# Shaping a nanobody against a bacterial ThsB protein

The target is a TIR-like domain protein, ThsB, from the bacterial Thoeris antiphage defense system.

Target sequence: MTTPNIFISHRWAYADDYDKLVDKFEEYSFSYLDYSVPINDPLDEDKTNKIKIALKEQIRQCNYLIIFANMAMANSYWCKYEIEVATHFNKPILSIKPHGYAGNIPTFIQNADTEGGPVGFNTPAIIRKICNKLDHPIPSGV

The binder is a nanobody, numbered sequentially along its chain rather than by an antibody scheme.

Starting sequence: EVQLVESGGGVVQPGGSLRLSCVASRITVSSNNMAWYRQTPGNQRDWLATIYLAGVTDYADSVKGRFTVSRDNAKNTVYLQMNSLRPEDTALYYCRDLQHHYWGQGTLVTVSS

The two are predicted to dock like this:
Amino acid sequence: MTTPNIFISHRWAYADDYDKLVDKFEEYSFSYLDYSVPINDPLDEDKTNKIKIALKEQIRQCNYLIIFANMAMANSYWCKYEIEVATHFNKPILSIKPHGYAGNIPTFIQNADTEGGPVGFNTPAIIRKICNKLDHPIPSGV
Amino acid sequence: EVQLVESGGGVVQPGGSLRLSCVASRITVSSNNMAWYRQTPGNQRDWLATIYLAGVTDYADSVKGRFTVSRDNAKNTVYLQMNSLRPEDTALYYCRDLQHHYWGQGTLVTVSS
């Protein structure tokens, strides 16, 4: 039985979808540890080494990544880096279409997804995918 | 059960300083991403600052340069140093364990003459 150590790729500046997901996980009594590092994107990419070290360590420790399948996340410096690191460590990556998102689904995100996404924002289905991948008990009512 | 207890709130004049404390139990602050939020009546809690596992910090634009988040691992405590306080900083301040999503009870800060 493996505890879900989930890295949810997002930025403090774009936290609405993250907040909705976390609230829904709580509503369904889904037990997990949040390994996210939602630090804001840099003004100077050359001065990011301490943050890269911290992100690599958090992603190395996680066992599942969630990314949001929208253009704001696809264009985020840190979201791109997080996907690169997760891919390097062969972490499961599930992309989620934000609720109400009508824009294009970025190809970069589609190519990074290893878990059969992009999926709609259907929290019970997302919980089942995570639990099945990690061989973790599905919460009652899911 | 994780408990987070904020303290250090009070009444301070504009331009003043205050240090908030968040003492944690049943978790280790050095092993968790810890954050500060604030809330005014009728509004959602606003994120202010986070200190991450590696000691990297991040701040909301509204407090950048005025507020500093830090921790003391020996005391299992997270701090928020608030400088150059303004009346709009008046709020209930919460700490949060971002890994487990637990909240403290809040400590009230009032900035008024």
């Amino acid at each position: 039985m493996t505890t879900p150590n989930i890295f949810i790729s997002h930025r403090w500046a774009y936290a609405d979808d993250y907040d909705k997901l976390v609230d829904k996980f709580e509503e369904y009594s889904f037990s997990y540890l949040d390994y996210s590092v939602p630090i804001n994107d840099p003004l100077d990419e050359d001065k990011t080494n301490k943050i890269k070290i911290a992100l690599k360590e958090q992603i190395r420790q996680c066992n599942y990544l969630i990314i949001f399948a929208n253009m704001a996340m696809a264009n985020s410096y840190w979201c791109k880096y997080e996907i690169e690191v997760a891919t390097h460590f062969n972490k499961p990556i599930l992309s989620i279409k934000p609720h109400g998102y009508a824009g294009n689904i970025p190809t970069f995100i589609q190519n990074a997804d290893t878990e059969g996404g992009p999926v709609g924002f259907n929290t019970p289905a997302i919980i089942r995918k995570i639990c099945n991948k990690l061989d973790h008990p599905i919460p009652s009512g899911v | 059960e994780v408990q987070l207890v904020e303290s250090g709130g009070g009444v301070v004049q504009p331009g003043g300083s205050l240090r908030l404390s968040c003492v944690a139990s049943r978790i280790t602050v050095s092993s968790n991403n810890m954050a500060w939020y604030r809330q005014t009546p009728g509004n959602q809690r606003d994120w202010l600052a986070t200190i991450y596992l590696a000691g990297v910090t991040d701040y909301a634009d509204s407090v950048k340069g005025r507020f500093t988040v830090s921790r003391d691992n020996a005391k299992n405590t997270v701090y928020l140093q608030m400088n150059s306080l303004r009346p709009e900083d008046t709020a209930l301040y919460y700490c949060r364990d971002l890994q487990h999503h637990y909240w403290g009870q809040g400590t009230l800060v009032t900035v008024s003459s």

The site on the target combines a loop running from Y32 to N40, a neighboring helical surface, and nearby W12 and V22. The binder's CDR2 initially spans loop and helix, while CDR3 lies along target L33 and D34.

All structures and effects here are a structural model's predictions, unverified by experiment. Each trial is compared with the parent sequence, the best design up to that point.

## CDR1 and CDR3 beside the target loop

Trial 1 combines S to Q at position 31 in CDR1 with L to R at position 98 in CDR3. Once both mutations are made, the predicted interaction strengthens. Position 31 has no steady contact either way, while position 98 moves from target W12 to P38. The binder shifts, and its N33 trades a hydrogen bond to the backbone of target S36 for one to target Q58. Neither mutation can be credited alone, and both enter the parent sequence.

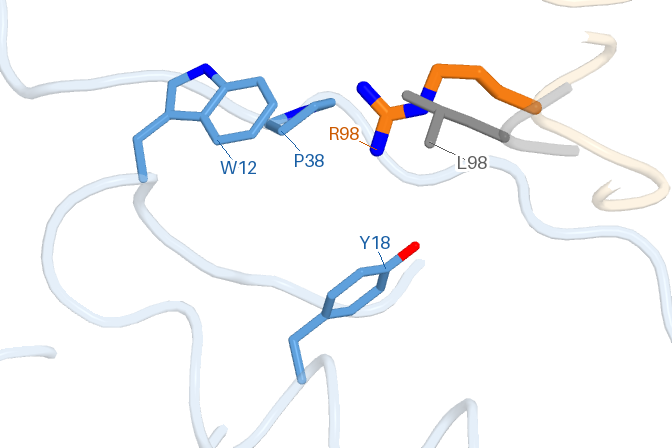
L to R at position 98 near target W12, Y18 and P38, with the old side chain gray, the new one orange and target residues blue. Throughout, dashed lines are the polar contacts of just the one model drawn; the description keeps to bonds found in a majority of the models.

## CDR2 and position 98 around the helix and loop

Trial 2 changes D to N at position 58 in CDR2. Taken alone, this variant is predicted to bind far less tightly than the parent sequence. Binder D58 forms a salt bridge with target K47, and with asparagine the model finds no reliable placement. The two side chains are similar in size, so the missing charge is the likely cause.

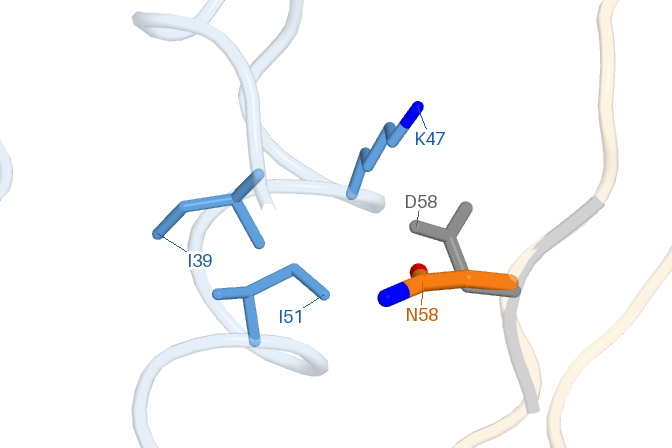
D to N at position 58, overlaid on the parent pose near target I39, K47 and I51.

Trial 3 changes V to W at position 56 in CDR2. Owing to this mutation, the modelled complex weakens. Valine rests against target K50, I53 and A54, whereas tryptophan reaches target I39, I51 and A54. The salt bridge to target K47 disappears, as does binder Y52's contact with target A54, suggesting that the large ring displaces its neighbors.

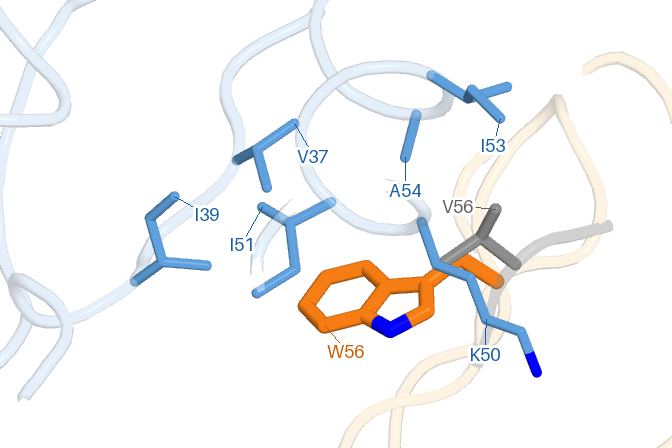
V to W at position 56 among target I39, K50, I51, I53 and A54.

Trial 4 changes R to P at position 98. When it is applied, predicted contact with the target weakens sharply. Arginine lies against target P38, but the proline variant cannot be placed with confidence. Proline lacks arginine's reach and restricts the backbone, which may distort CDR3.

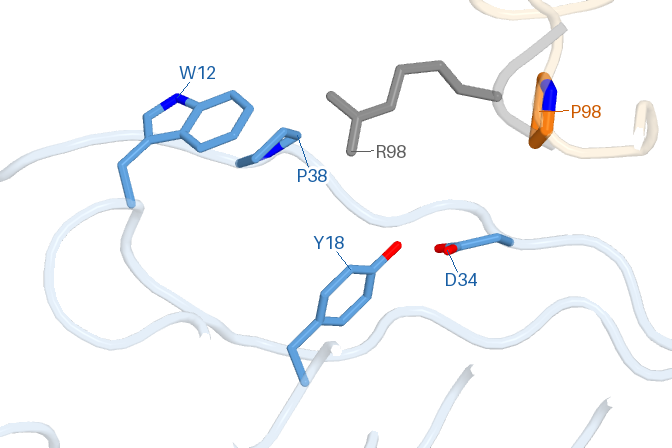
R to P at position 98, overlaid on the parent pose near target Y18, D34 and P38.

Trial 5 pairs Y to Q at position 52 with D to M at position 58. With this CDR2 pair, the binder is predicted to bind far worse. Tyrosine's packing on target V37 and A54 gives way to a hydrogen bond to the backbone of target P38. Methionine settles against target W12, P38 and I39, leaving no salt bridge. The binder shifts, and these new contacts apparently cannot repay the losses.

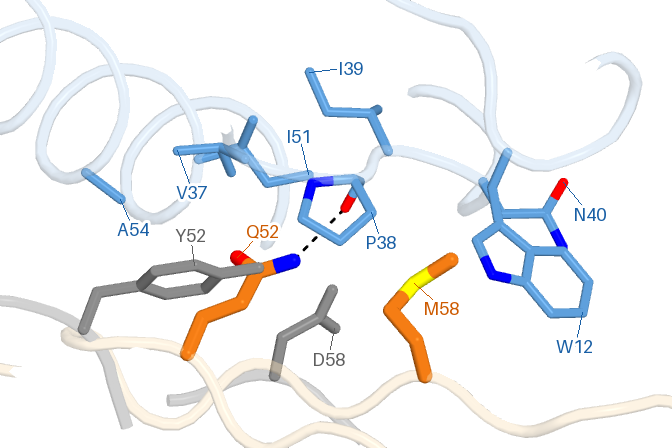
Y to Q at position 52 and D to M at position 58, near target W12, V37, P38, I39 and A54.

Trial 6 changes D to Y at position 58. Once it is made, the computed interaction is severely undermined, and no dependable pose emerges. A bulky neutral ring cannot form the salt bridge with target K47, which again points to charge.

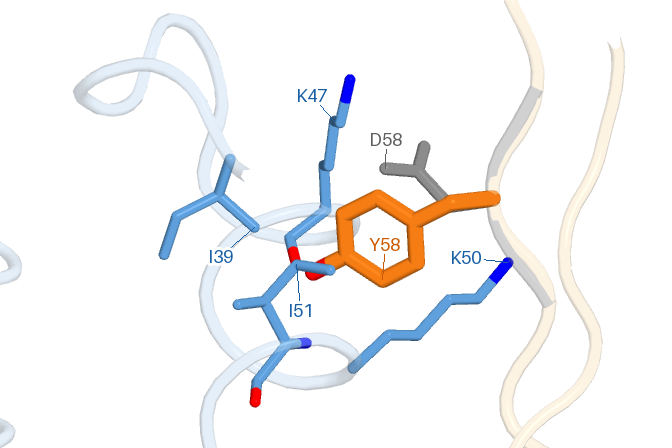
D to Y at position 58, overlaid on the parent pose near target K47, K50 and I51.

## CDR1 and CDR3 at target Q58, L33 and P38

Trial 7 combines N to T at position 33 in CDR1 with H to R at position 100 in CDR3. This variant is expected to bind more tightly than the parent sequence. Threonine keeps the hydrogen bond to target Q58, and arginine lies against target L33 as histidine did. The unchanged contacts do not explain the gain or assign it to either mutation. Both are carried forward.

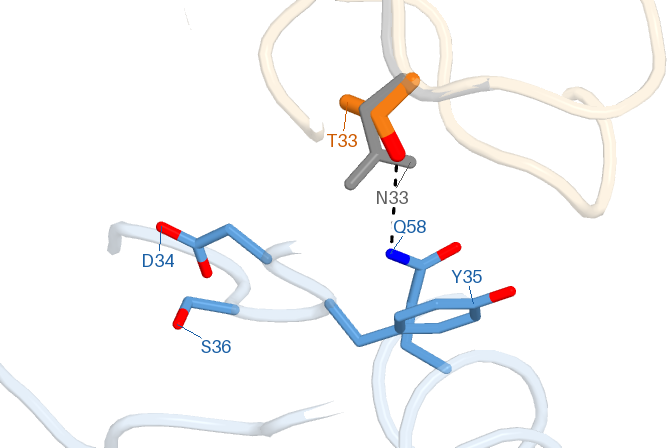
N to T at position 33 near target Y35, S36 and Q58.

Trial 8 restores two starting residues, with Q to S at position 31 and R to L at position 98. Owing to this pair, the predicted complex weakens. Position 31 still has no steady partner, while leucine gives up target P38 and only grazes target D34. This suggests that arginine's reach matters, although the two mutations remain unseparated.

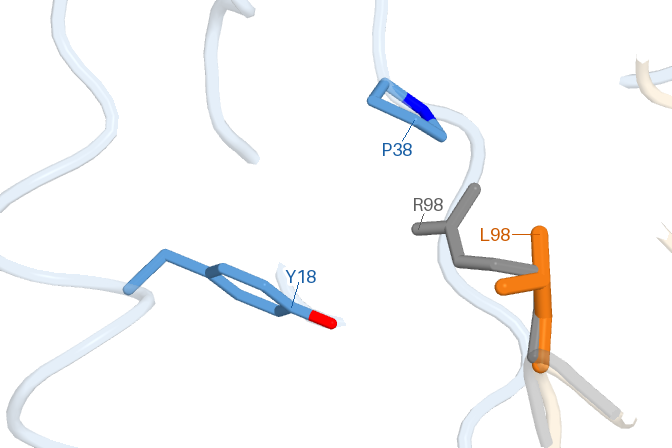
R to L at position 98 near target Y18 and P38.

## The CDR2 face and position 101

Trial 9 pairs L to W at position 53 with D to N at position 58. When both are applied, modelled contact with the target weakens greatly. Binder L53 touches target Y35 and Q58, and its backbone hydrogen-bonds to the latter. Tryptophan covers target V37, A54 and Q58 but loses that bond, and the salt bridge and binder T33's hydrogen bond also go. The asparagine is already costly alone, so tryptophan's share is unclear.

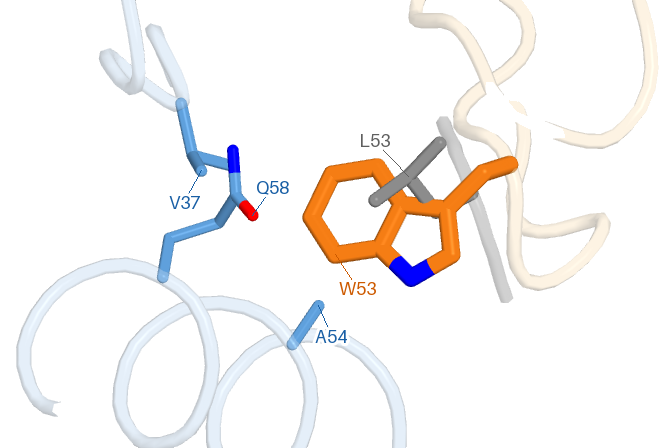
L to W at position 53 near target V37, A54 and Q58, with the old binder overlaid on the new pose.

Trial 10 pairs Y to Q at position 52 with D to K at position 58. As for this pair, expected binding ends up far worse, with no trustworthy pose. The ring against target V37 and A54 is gone, and lysine would probably repel target K47.

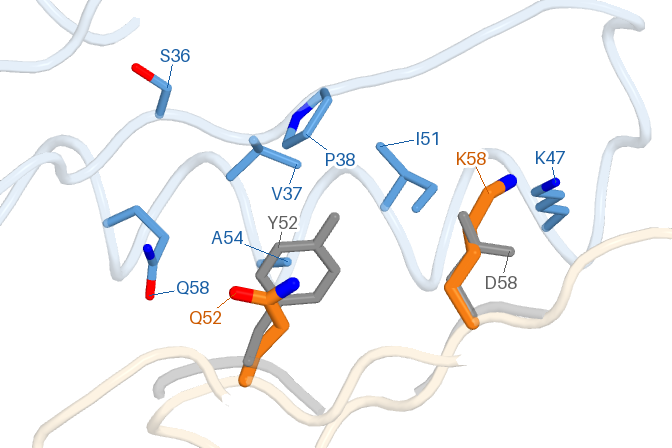
Y to Q at position 52 and D to K at position 58, overlaid on the parent pose near target V37, K47 and A54.

Trial 11 changes H to L at position 101 in CDR3. Once it is made, the predicted interaction is badly undermined. Histidine sits against target V22 and D34 and hydrogen-bonds to the aspartate, while the leucine variant has no convincing placement. Leucine's side chain cannot form that bond, so this spot probably needs polarity as well as packing.

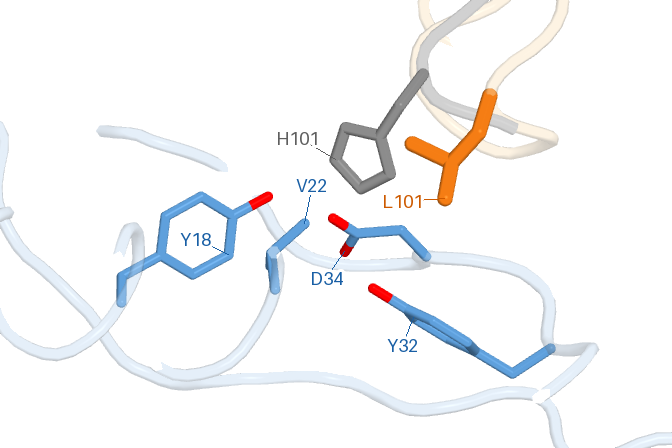
H to L at position 101 near target V22, Y32 and D34.

## CDR2 against the target helix

Trial 12 combines L to F at position 53 with Y to F at position 59. This variant is predicted to bind less tightly than the parent sequence. Position 59 only brushes target K47 with either ring. Binder F53 keeps target Y35 and Q58 and adds E57 and Q61, but loses its backbone hydrogen bond. That loss may outweigh the wider packing, though position 59 could contribute.

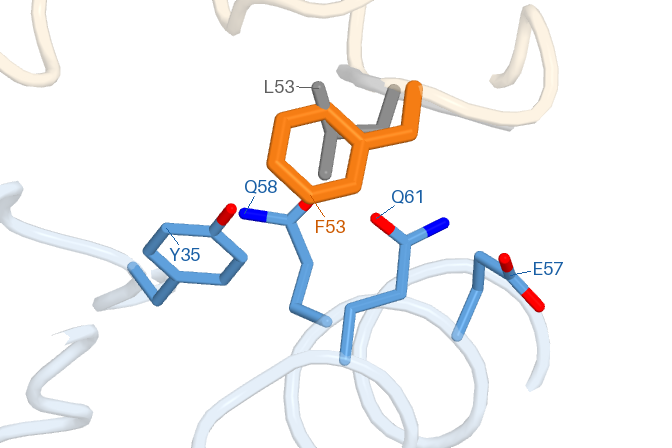
L to F at position 53 near target Y35, E57, Q58 and Q61.

Trial 13 changes L to I at position 53. Owing to this mutation, the modelled complex strengthens. Isoleucine keeps target Y35 and Q58, adds Q61 and preserves the backbone hydrogen bond. Binder Y52 also gains contact with target Q58. A compact branched side chain seems to extend the packing without disturbing the backbone, and it joins the parent sequence.

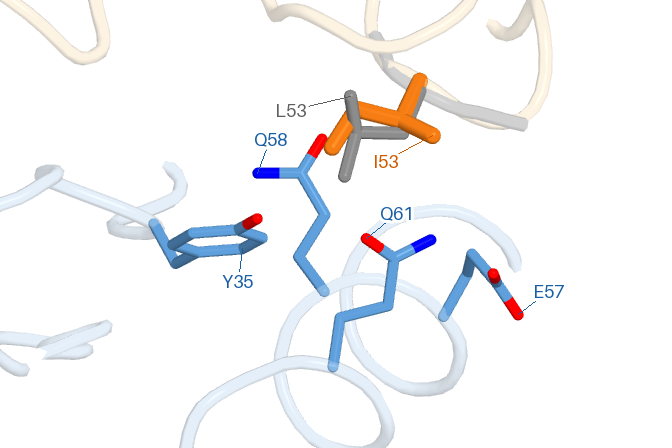
L to I at position 53 near target Y35, E57, Q58 and Q61.

Trial 14 pairs Y to H at position 52 with D to F at position 58. When both are applied, contact with the target is expected to weaken drastically. Histidine keeps target V37 but exchanges A54 and Q58 for P38, and phenylalanine lies on target P38 and I39 with no salt bridge. The binder shifts, losing both hydrogen bonds to target Q58. CDR2 seems to slide from the helix toward the loop.

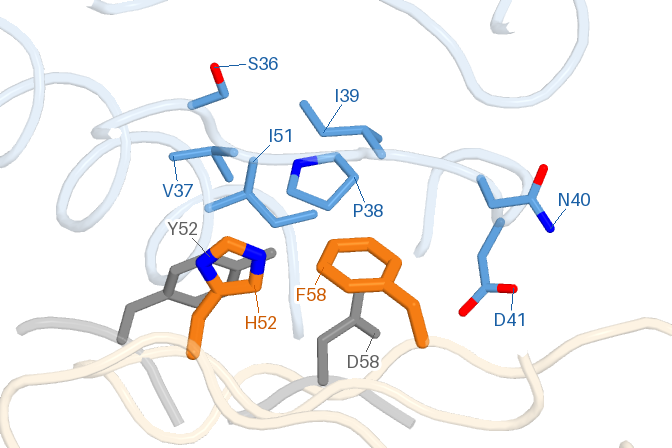
Y to H at position 52 and D to F at position 58, near target V37, P38, I39 and I51.

Trial 15 changes Y to S at position 52. With this mutation, the binder is predicted to bind far worse. Tyrosine spans target V37, A54 and Q58, whereas serine holds no steady contact. The pose shifts and both hydrogen bonds to target Q58 vanish, even though binder D58 is retained. The large ring therefore seems important in its own right.

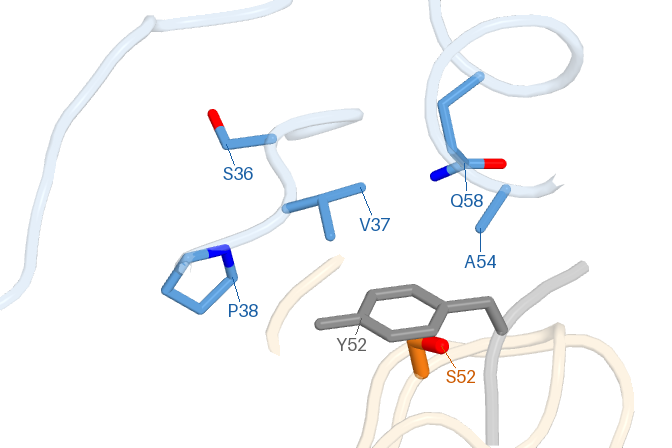
Y to S at position 52 near target V37, A54 and Q58.

## The whole interface

The best design comes from trial 13 and carries Q31, T33, I53, R98 and R100 as its mutations. It is predicted to bind far better than the start, with a confidently modelled interface.

Final sequence: EVQLVESGGGVVQPGGSLRLSCVASRITVSQNTMAWYRQTPGNQRDWLATIYIAGVTDYADSVKGRFTVSRDNAKNTVYLQMNSLRPEDTALYYCRDRQRHYWGQGTLVTVSS

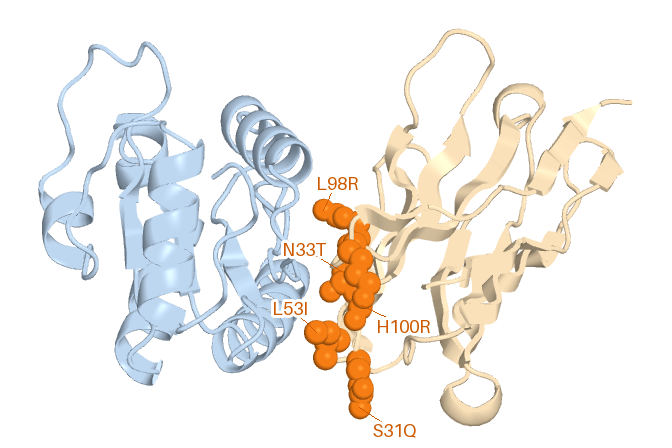
The final complex, with the target pale blue, the binder pale orange and side chains that differ from the start as orange spheres.

In CDR2, the predictions favor a large aromatic residue at 52 bridging the target's loop and helix, compact branched residues at 53 and 56, and an acid at 58 facing target K47. They also favor hydrogen bonds to target Q58 from binder T33 and the backbone of binder I53.

In CDR3, they favor a polar ring at 101 against target V22 and D34, while binder Q99 pairs backbone to backbone with target D34. Arginines at 98 and 100 suit target P38 and L33, although each arrives alongside another mutation.

The predictions argue against removing the charge at 58, shrinking 52, and placing tryptophan at 56, proline at 98 or leucine at 101. Aromatic rings at 53 also look unpromising, though they are tested only in pairs. New contacts elsewhere do not appear to compensate for losing the hold on target K47 and Q58.